# A nanobody against phosphoribosyl-AMP cyclohydrolase

The target is phosphoribosyl-AMP cyclohydrolase from *Geodia barretti*, possibly one domain of it: MKILSELKYDRDGLVAAVIQDETNNEILMVGYMNTEAIRETLNAGRVCFWSRSRQKLWIKGETSGHTQTVKSIAVDCDGDALLIKG

The starting nanobody, numbered sequentially along its chain: DVQLVESGGGLVQAGGSLGLSCAASGTTSNIITMGWYRQAPGKQREMVATSISTDNLNYADSAKGRFTISRDNAKNTVYLQMNSLKPEDTAVYYCNYVKEETEYKLKFYWGQGTQVTVSS

The predicted pose of the binder on its target:
């Protein structure tokens, strides 16, 4: 997929991901993703981040059930961030 | 835009079978993934099966050996055959199509969901 090949990861293999509510455009959060987190987000259809402090994946909203279905994923024009609407 | 129409849900006894279908209409070029997800009350939506192509299929562990995804690209339709159903398969099942909107943007289309209820 081109979305993965266009990303510019930082020295720790991470890219910023900005999560925005598709209906009202509020910024819901900003987190970081490595390639595994991006792959999981694409495969599961819900946002999955990488936690540096815990060295593992984590999924926003997994206990509440709230609004984690992905509506779109775009790479920003500089290739160093993802915009994910959900 | 892509519009999705799901069908095939219903009530079935444990051990039974159901077949789901989901037809896409509208601008269906560049659809790369078709899939099925489910959400039980109080739980997260989870992947059940996805098809990137006729030869690239992915299944959740809970579905392996019991569920089969297939796609008919000429009809822009994805199917899920569910066999040996268990009460824990009870959920709303959603179809999902992923389209490459541009070289740099993927758009996810979701159906309205169809209820599957498995009684013991």
């Amino acid at each position: 997929m081109k979305i993965l090949s266009e990303l510019k990861y930082d020295r720790d293999g991470l890219v910023a991901a900005v999560i925005q509510d598709e209906t009202n455009n509020e910024i819901l959060m900003v987190g970081y993703m490595n390639t595994e987190a991006i792959r999981e987000t694409l495969n599961a259809g819900r946002v999955c981040f990488w936690s540096r402090s815990r060295q593992k994946l984590w999924i926003k909203g997994e206990t509440s059930g709230h609004t984690q279905t992905v509506k779109s994923i775009a790479v920003d024009c500089d290739g160093d961030a993802l915009l994910i609407k959900g | 835009d892509v519009q999705l129409v799901e069908s095939g849900g219903g009530l079935v006894q444990a051990g039974g079978s159901l077949g789901l279908s989901c037809a896409a209409s509208g601008t269906t070029s560049n659809i790369i993934t078709m899939g099925w997800y489910r959400q039980a009350p109080g739980k997260q939506r989870e992947m059940v099966a996805t098809s990137i192509s006729t030869d690239n299929l992915n299944y959740a562990d809970s579905a392996k050996g019991r569920f089969t995804i297939s796609r008919d690209n000429a009809k822009n339709t994805v199917y899920l055959q569910m066999n040996s159903l268990k009460p824990e398969d009870t959920a709303v099942y959603y179809c999902n199509y992923v389209k490459e909107e541009t070289e740099y943007k993927l758009k996810f289309y979701w159906g309205q969901g169809t209820q599957v209820t498995v009684s013991s």

Nothing here has been measured; every structure and every effect on binding is a prediction.

## The CDR3 strand

The first variant swaps two CDR3 residues, Y104M and K105W. Y104 rests against the target's E6 and makes a backbone hydrogen bond with its V75, while K105 lies on the target's A74. The variant's predicted grip is looser than that of the starting design. No reliable pose emerges, and we cannot tell which swap is responsible.

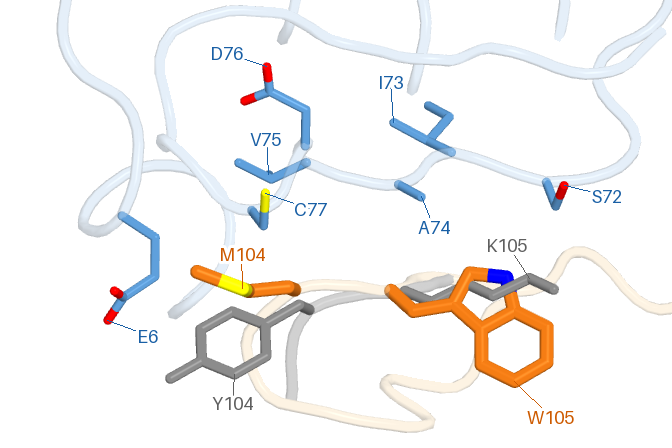
Y104M and K105W near the target's E6, A74 and V75, with old side chains gray, new ones orange and target residues blue. Each close-up shows one of several predicted models, with close polar atoms joined by dashes; the text counts only contacts that most of the models share.

Y104S takes the ring away from the target's E6, leaving a small hydroxyl side chain. This is predicted to make binding about the same. Serine keeps the backbone bond to V75 but loses the E6 contact, and the binder's E103 stops packing against the target's K2. The tyrosine ring apparently adds little.

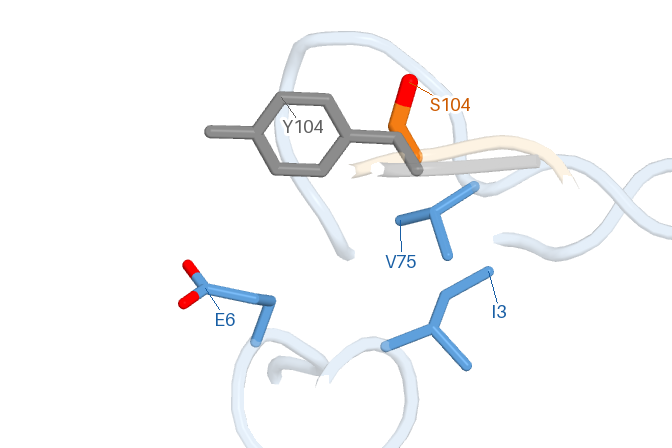
Y104S with the target's I3, E6 and V75.

L106D puts a carboxylate in place of a leucine that touches the target's M1 and I3 and pairs with the backbone of I73. Against the current lead, still the starting design, it is computed to be worse. The complex cannot be placed with confidence, probably because a charge is costly to bury among these greasy side chains.

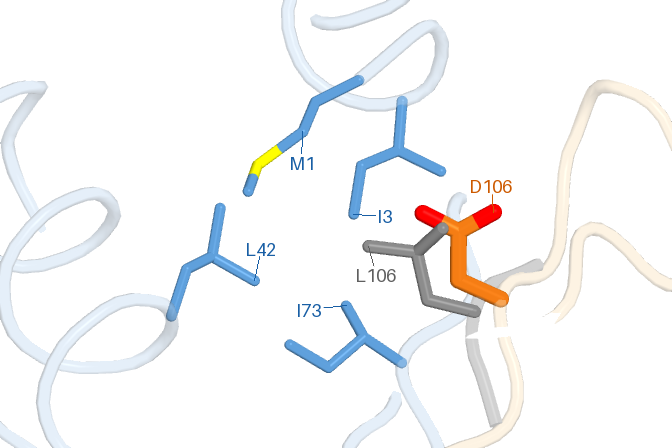
L106D with the target's M1, I3, L42 and I73.

Next come E103D and F108I. E103 forms a salt bridge with the target's K2, while F108 nestles among its L42, V70, K71 and I73 and bonds to the K71 backbone. The modelled grip loosens, and the pose becomes uncertain. A shorter acid may reach K2 poorly, or isoleucine may underfill the ring's site; the pair does not separate these possibilities.

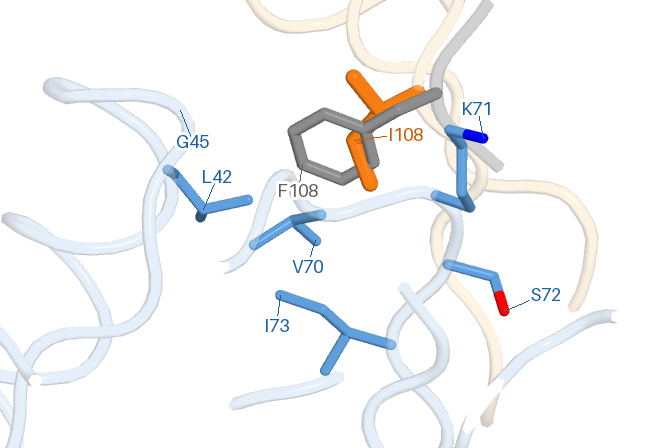
F108I with the target's L42, V70, K71 and I73.

## CDR1, CDR2 and the neighboring CDR3 contacts

I32L in CDR1 comes with T50D in CDR2. The old residues only graze the target, I32 at M1 and T50 at N43. This variant's predicted hold is looser than the lead's, with no dependable pose. Such faint contacts do not explain the loss.

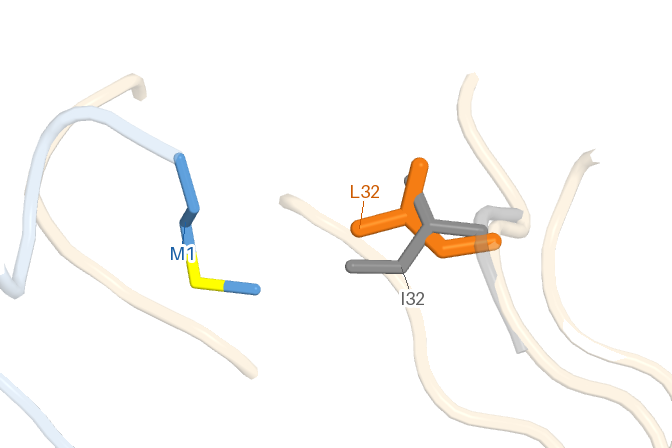
I32L beside the target's M1.

T50Y and Y104R enlarge the residue near the target's N43 and replace the ring on its E6 with a positive charge. Together they are expected to leave binding much as it was, so neither is kept. Y50 still only brushes N43. R104 forms a salt bridge with E6, packs against V75 while keeping that backbone bond, and hydrogen bonds to the backbone of the target's D76. The contacts do not reveal why these additions bring no net gain.

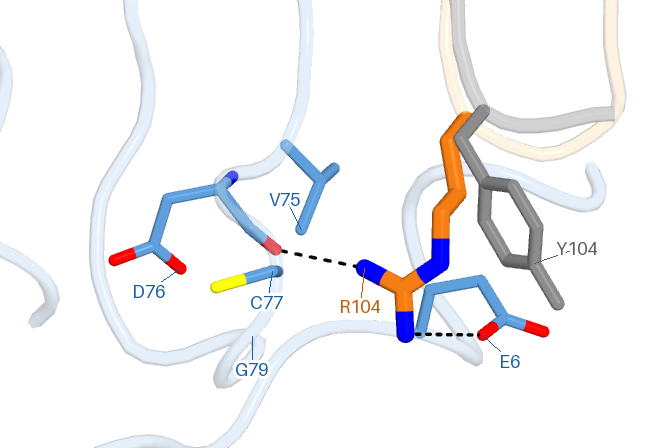
Y104R with the target's E6, V75, D76 and C77.

Y104D and F108M replace two aromatics, one on the target's E6 and the other in its L42, V70 and I73 patch. Compared with the current lead, the computed result is far worse, and no trustworthy pose remains. Aspartate could be repelled by E6, and flexible methionine could fill the patch less well than a flat ring. Either or both may contribute.

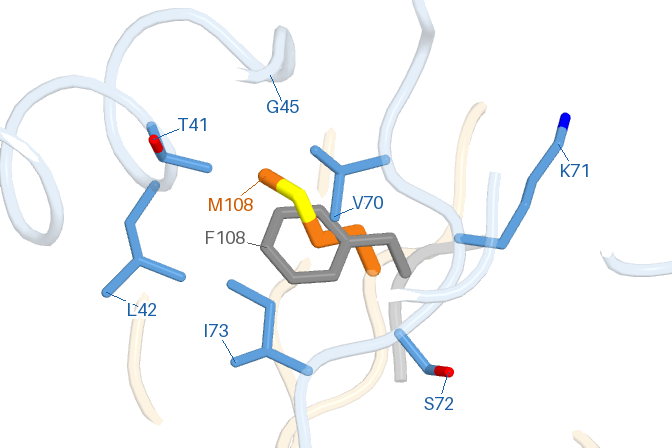
F108M with the target's L42, V70, K71 and I73.

K105I and K107S remove two lysines, the first lying on the target's A74 and the second skimming its K71 and S72. The predicted grip slackens. Without a credible pose, and with so little contact there to lose, the cause stays unclear.

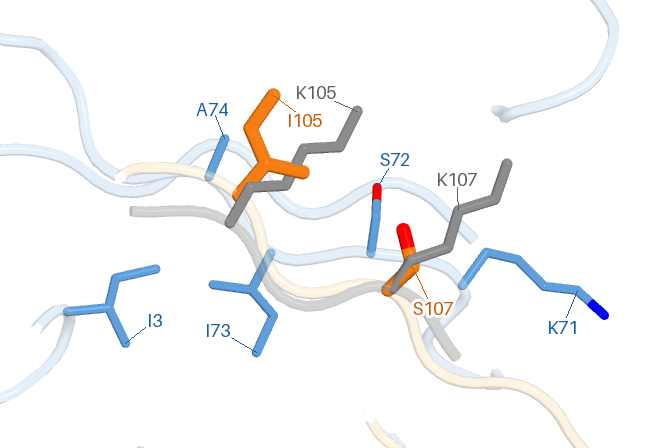
K105I and K107S along the target's K71 to A74.

## CDR3 and the target's N-terminal helix

E103P and K105Y give up the salt bridge to the target's K2 and put a ring where lysine meets its A74. The variant's modelled grip is tighter than before, and it becomes the current lead. P103 still packs against K2, and Y105 covers the target's S72 as well as A74. Elsewhere in the binder, E100 now leans on K2 and Y104 hydrogen bonds to E6. Proline may steady the loop while tyrosine broadens the contact with the strand, though neither can be credited alone.

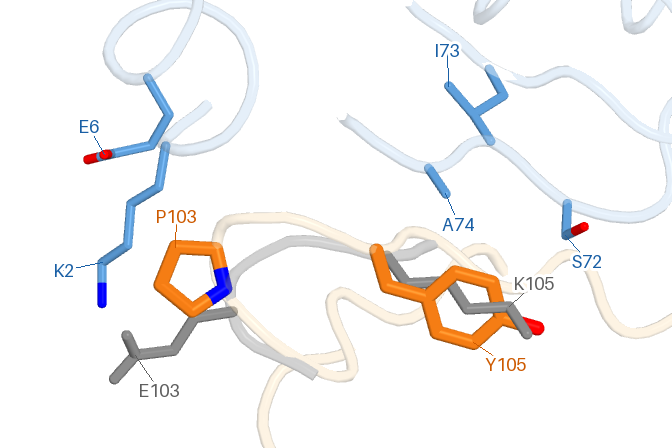
E103P and K105Y with the target's K2, E6, S72 and A74.

E100W and L106M are tried on this new lead. E100 touches the target's K2 and hydrogen bonds to the backbone of K2 and I3, while L106 sits against I3 and pairs with I73. The swaps are predicted to make binding far weaker, and the pose is unresolved. Tryptophan cannot accept hydrogen bonds as a carboxylate does, and methionine may fit less snugly than leucine, but their effects are confounded.

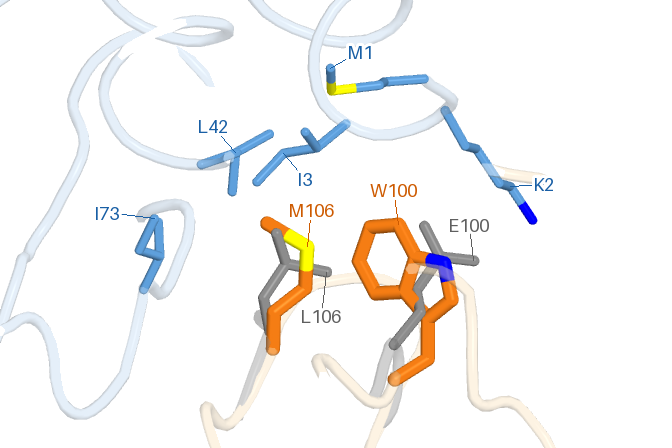
E100W and L106M with the target's K2, I3 and I73.

L106P alters only that leucine, with its contact on the target's I3 and backbone bond to I73. Set beside the current lead, it is computed to be far worse, with no convincing pose. Proline lacks an amide hydrogen and suits extended strands poorly, so it probably disrupts the pairing as well as shrinking the hydrophobic contact.

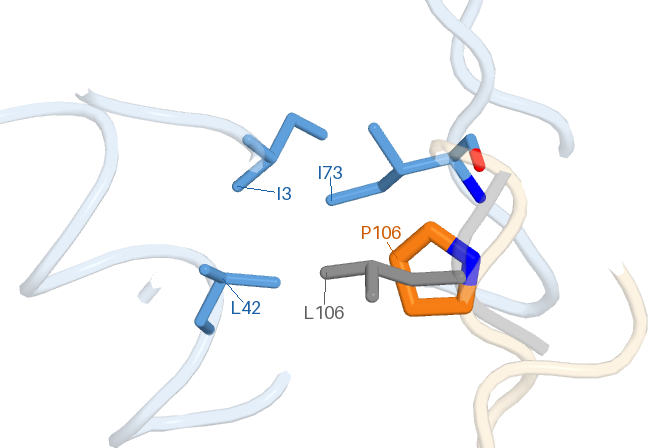
L106P with the target's I3, L42 and I73.

E100R reverses the charge of the residue bonded to the backbone of the target's K2 and I3. The predicted grip weakens. Arginine finds no lasting contact, and new packing of the binder's Y37 on the target's N43, and of its W110 on G45, does not compensate. The start of a helix exposes amide groups that welcome a carboxylate, so this spot, with K2 alongside, likely prefers an acid.

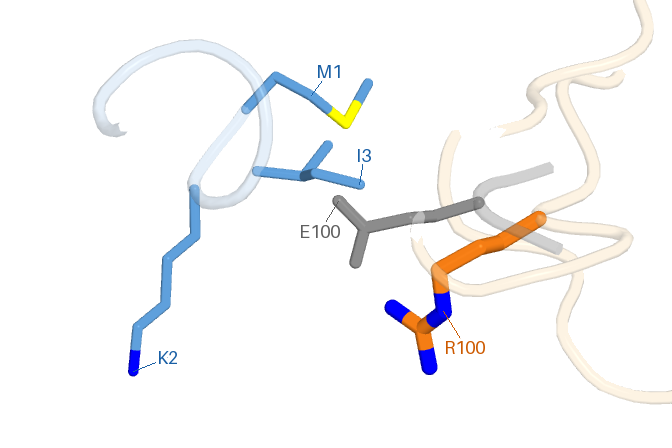
E100R with the target's M1, K2 and I3.

Y104R now returns by itself. In the current lead, the tyrosine hydrogen bonds to the target's E6, packs against E6 and V75, and pairs with the V75 backbone. The variant's predicted grip is far tighter than before, making it the new lead. Arginine keeps the packing and backbone pairing, forms a salt bridge with E6, and bonds to the backbone of the target's D76 and C77. Its long, charged side chain seems well suited to gathering these oxygen atoms. The earlier flat result could reflect either the accompanying T50Y or the different residues then at 103 and 105.

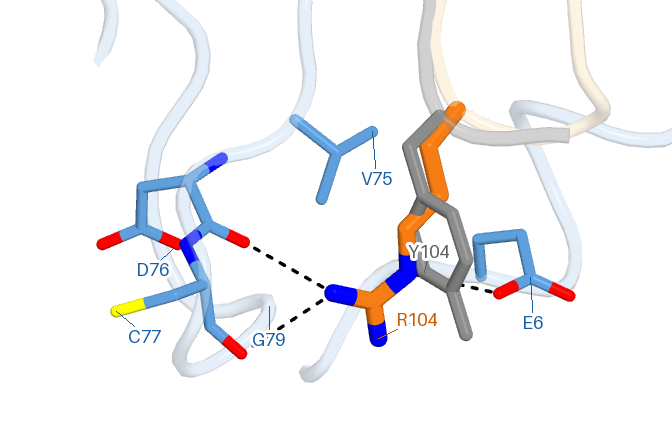
Y104R among the target's E6, V75, D76 and C77.

## The edges of the interface

T33L lengthens a CDR1 residue that has no persistent contact with the target. It is predicted to make binding stronger and is carried forward. Leucine reaches the target's L42, and the framework residue Q44 regains a hydrogen bond to the target's R46. The likely benefit is an extension of the hydrophobic contact already made by the binder's F108.

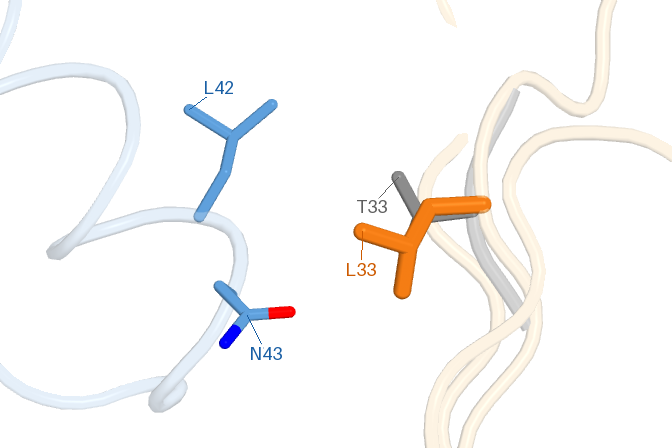
T33L with the target's L42 and N43.

I32L, alone this time, rearranges a side chain that now packs against the target's M1. It is computed to be about equivalent to the current lead and is not kept. Leucine holds M1 and also touches L42, to no evident advantage. This tolerance casts suspicion on T50D in the earlier pair, although the background has changed.

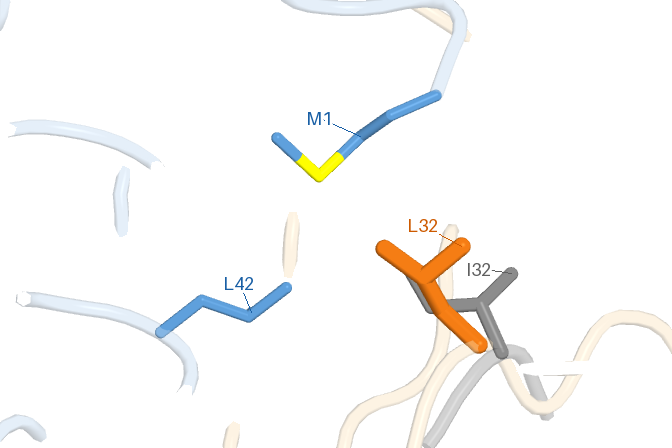
I32L with the target's M1 and L42.

T54P changes a CDR2 residue with no stable target contact, and K107Q changes the lysine that skims the target's K71 and S72. The modelled grip neither tightens nor loosens appreciably, so the lead stands. P54 stays clear of the target, while Q107 bonds to the K71 backbone. An exposed hydrogen bond like this may be worth little more than the water it displaces.

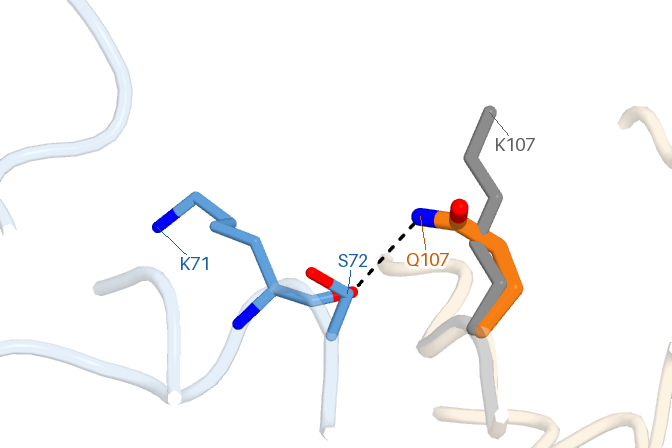
K107Q with the target's K71 and S72.

R104N puts a short, neutral amide in place of the arginine linking the target's E6, V75, D76 and C77. This variant's predicted grip is looser than the lead's. Asparagine retains only the V75 packing and backbone bond. The binder's E100 also loses its bond to the K2 backbone and P103 leaves E6, while a new bond from the binder's N58 to the target's N43 falls short of compensating. Reach and charge both appear to matter.

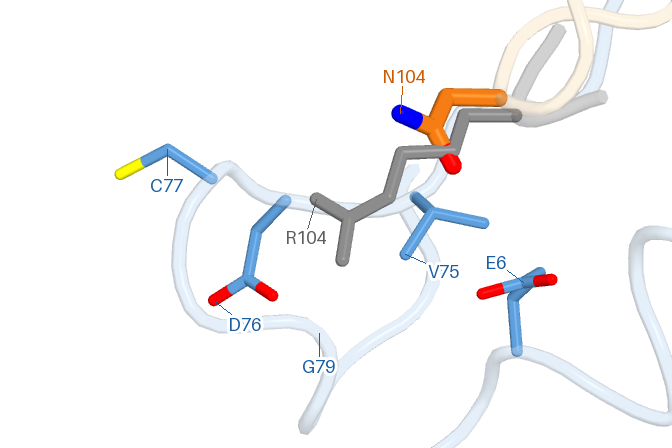
R104N with the target's E6, V75, D76 and C77.

## The whole interface

The best design carries T33L, E103P, Y104R and K105Y, and is predicted to bind far better than the start, in a confidently modelled pose.

Its sequence: DVQLVESGGGLVQAGGSLGLSCAASGTTSNIILMGWYRQAPGKQREMVATSISTDNLNYADSAKGRFTISRDNAKNTVYLQMNSLKPEDTAVYYCNYVKEETPRYLKFYWGQGTQVTVSS

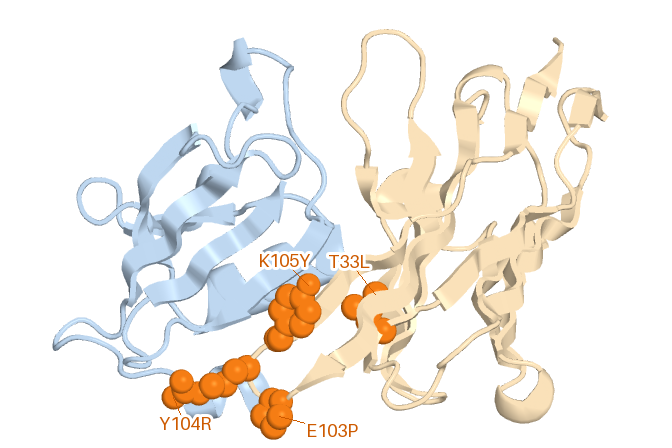
The final complex, with the target pale blue, the binder pale orange and side chains that differ from the start as orange spheres.

The predictions favor a CDR3 that runs alongside the target's strand, with binder residues 104, 106 and 108 pairing with the backbone of V75, I73 and K71. They favor leucine at 106 against the target's I3 and L42, and a second leucine at 33 on L42. Phenylalanine at 108 looks worth keeping, although it was replaced only alongside other swaps.

Around that hydrophobic center, the models prefer complementary charges: glutamate at 100 for the target's K2 and the start of its helix, and arginine at 104 for E6 and the D76 and C77 backbone. P103 and Y105 are favored as a pair. The framework residues Y37, Q44, R45 and W110 meet the target around N43 to R46 and T67 to V70, but were never varied.

The predictions argue against aspartate or proline at 106, a positive charge at 100, and trading arginine at 104 for a short side chain. Extra contacts at the margins, as from 32 or 107, bring no clear predicted gain.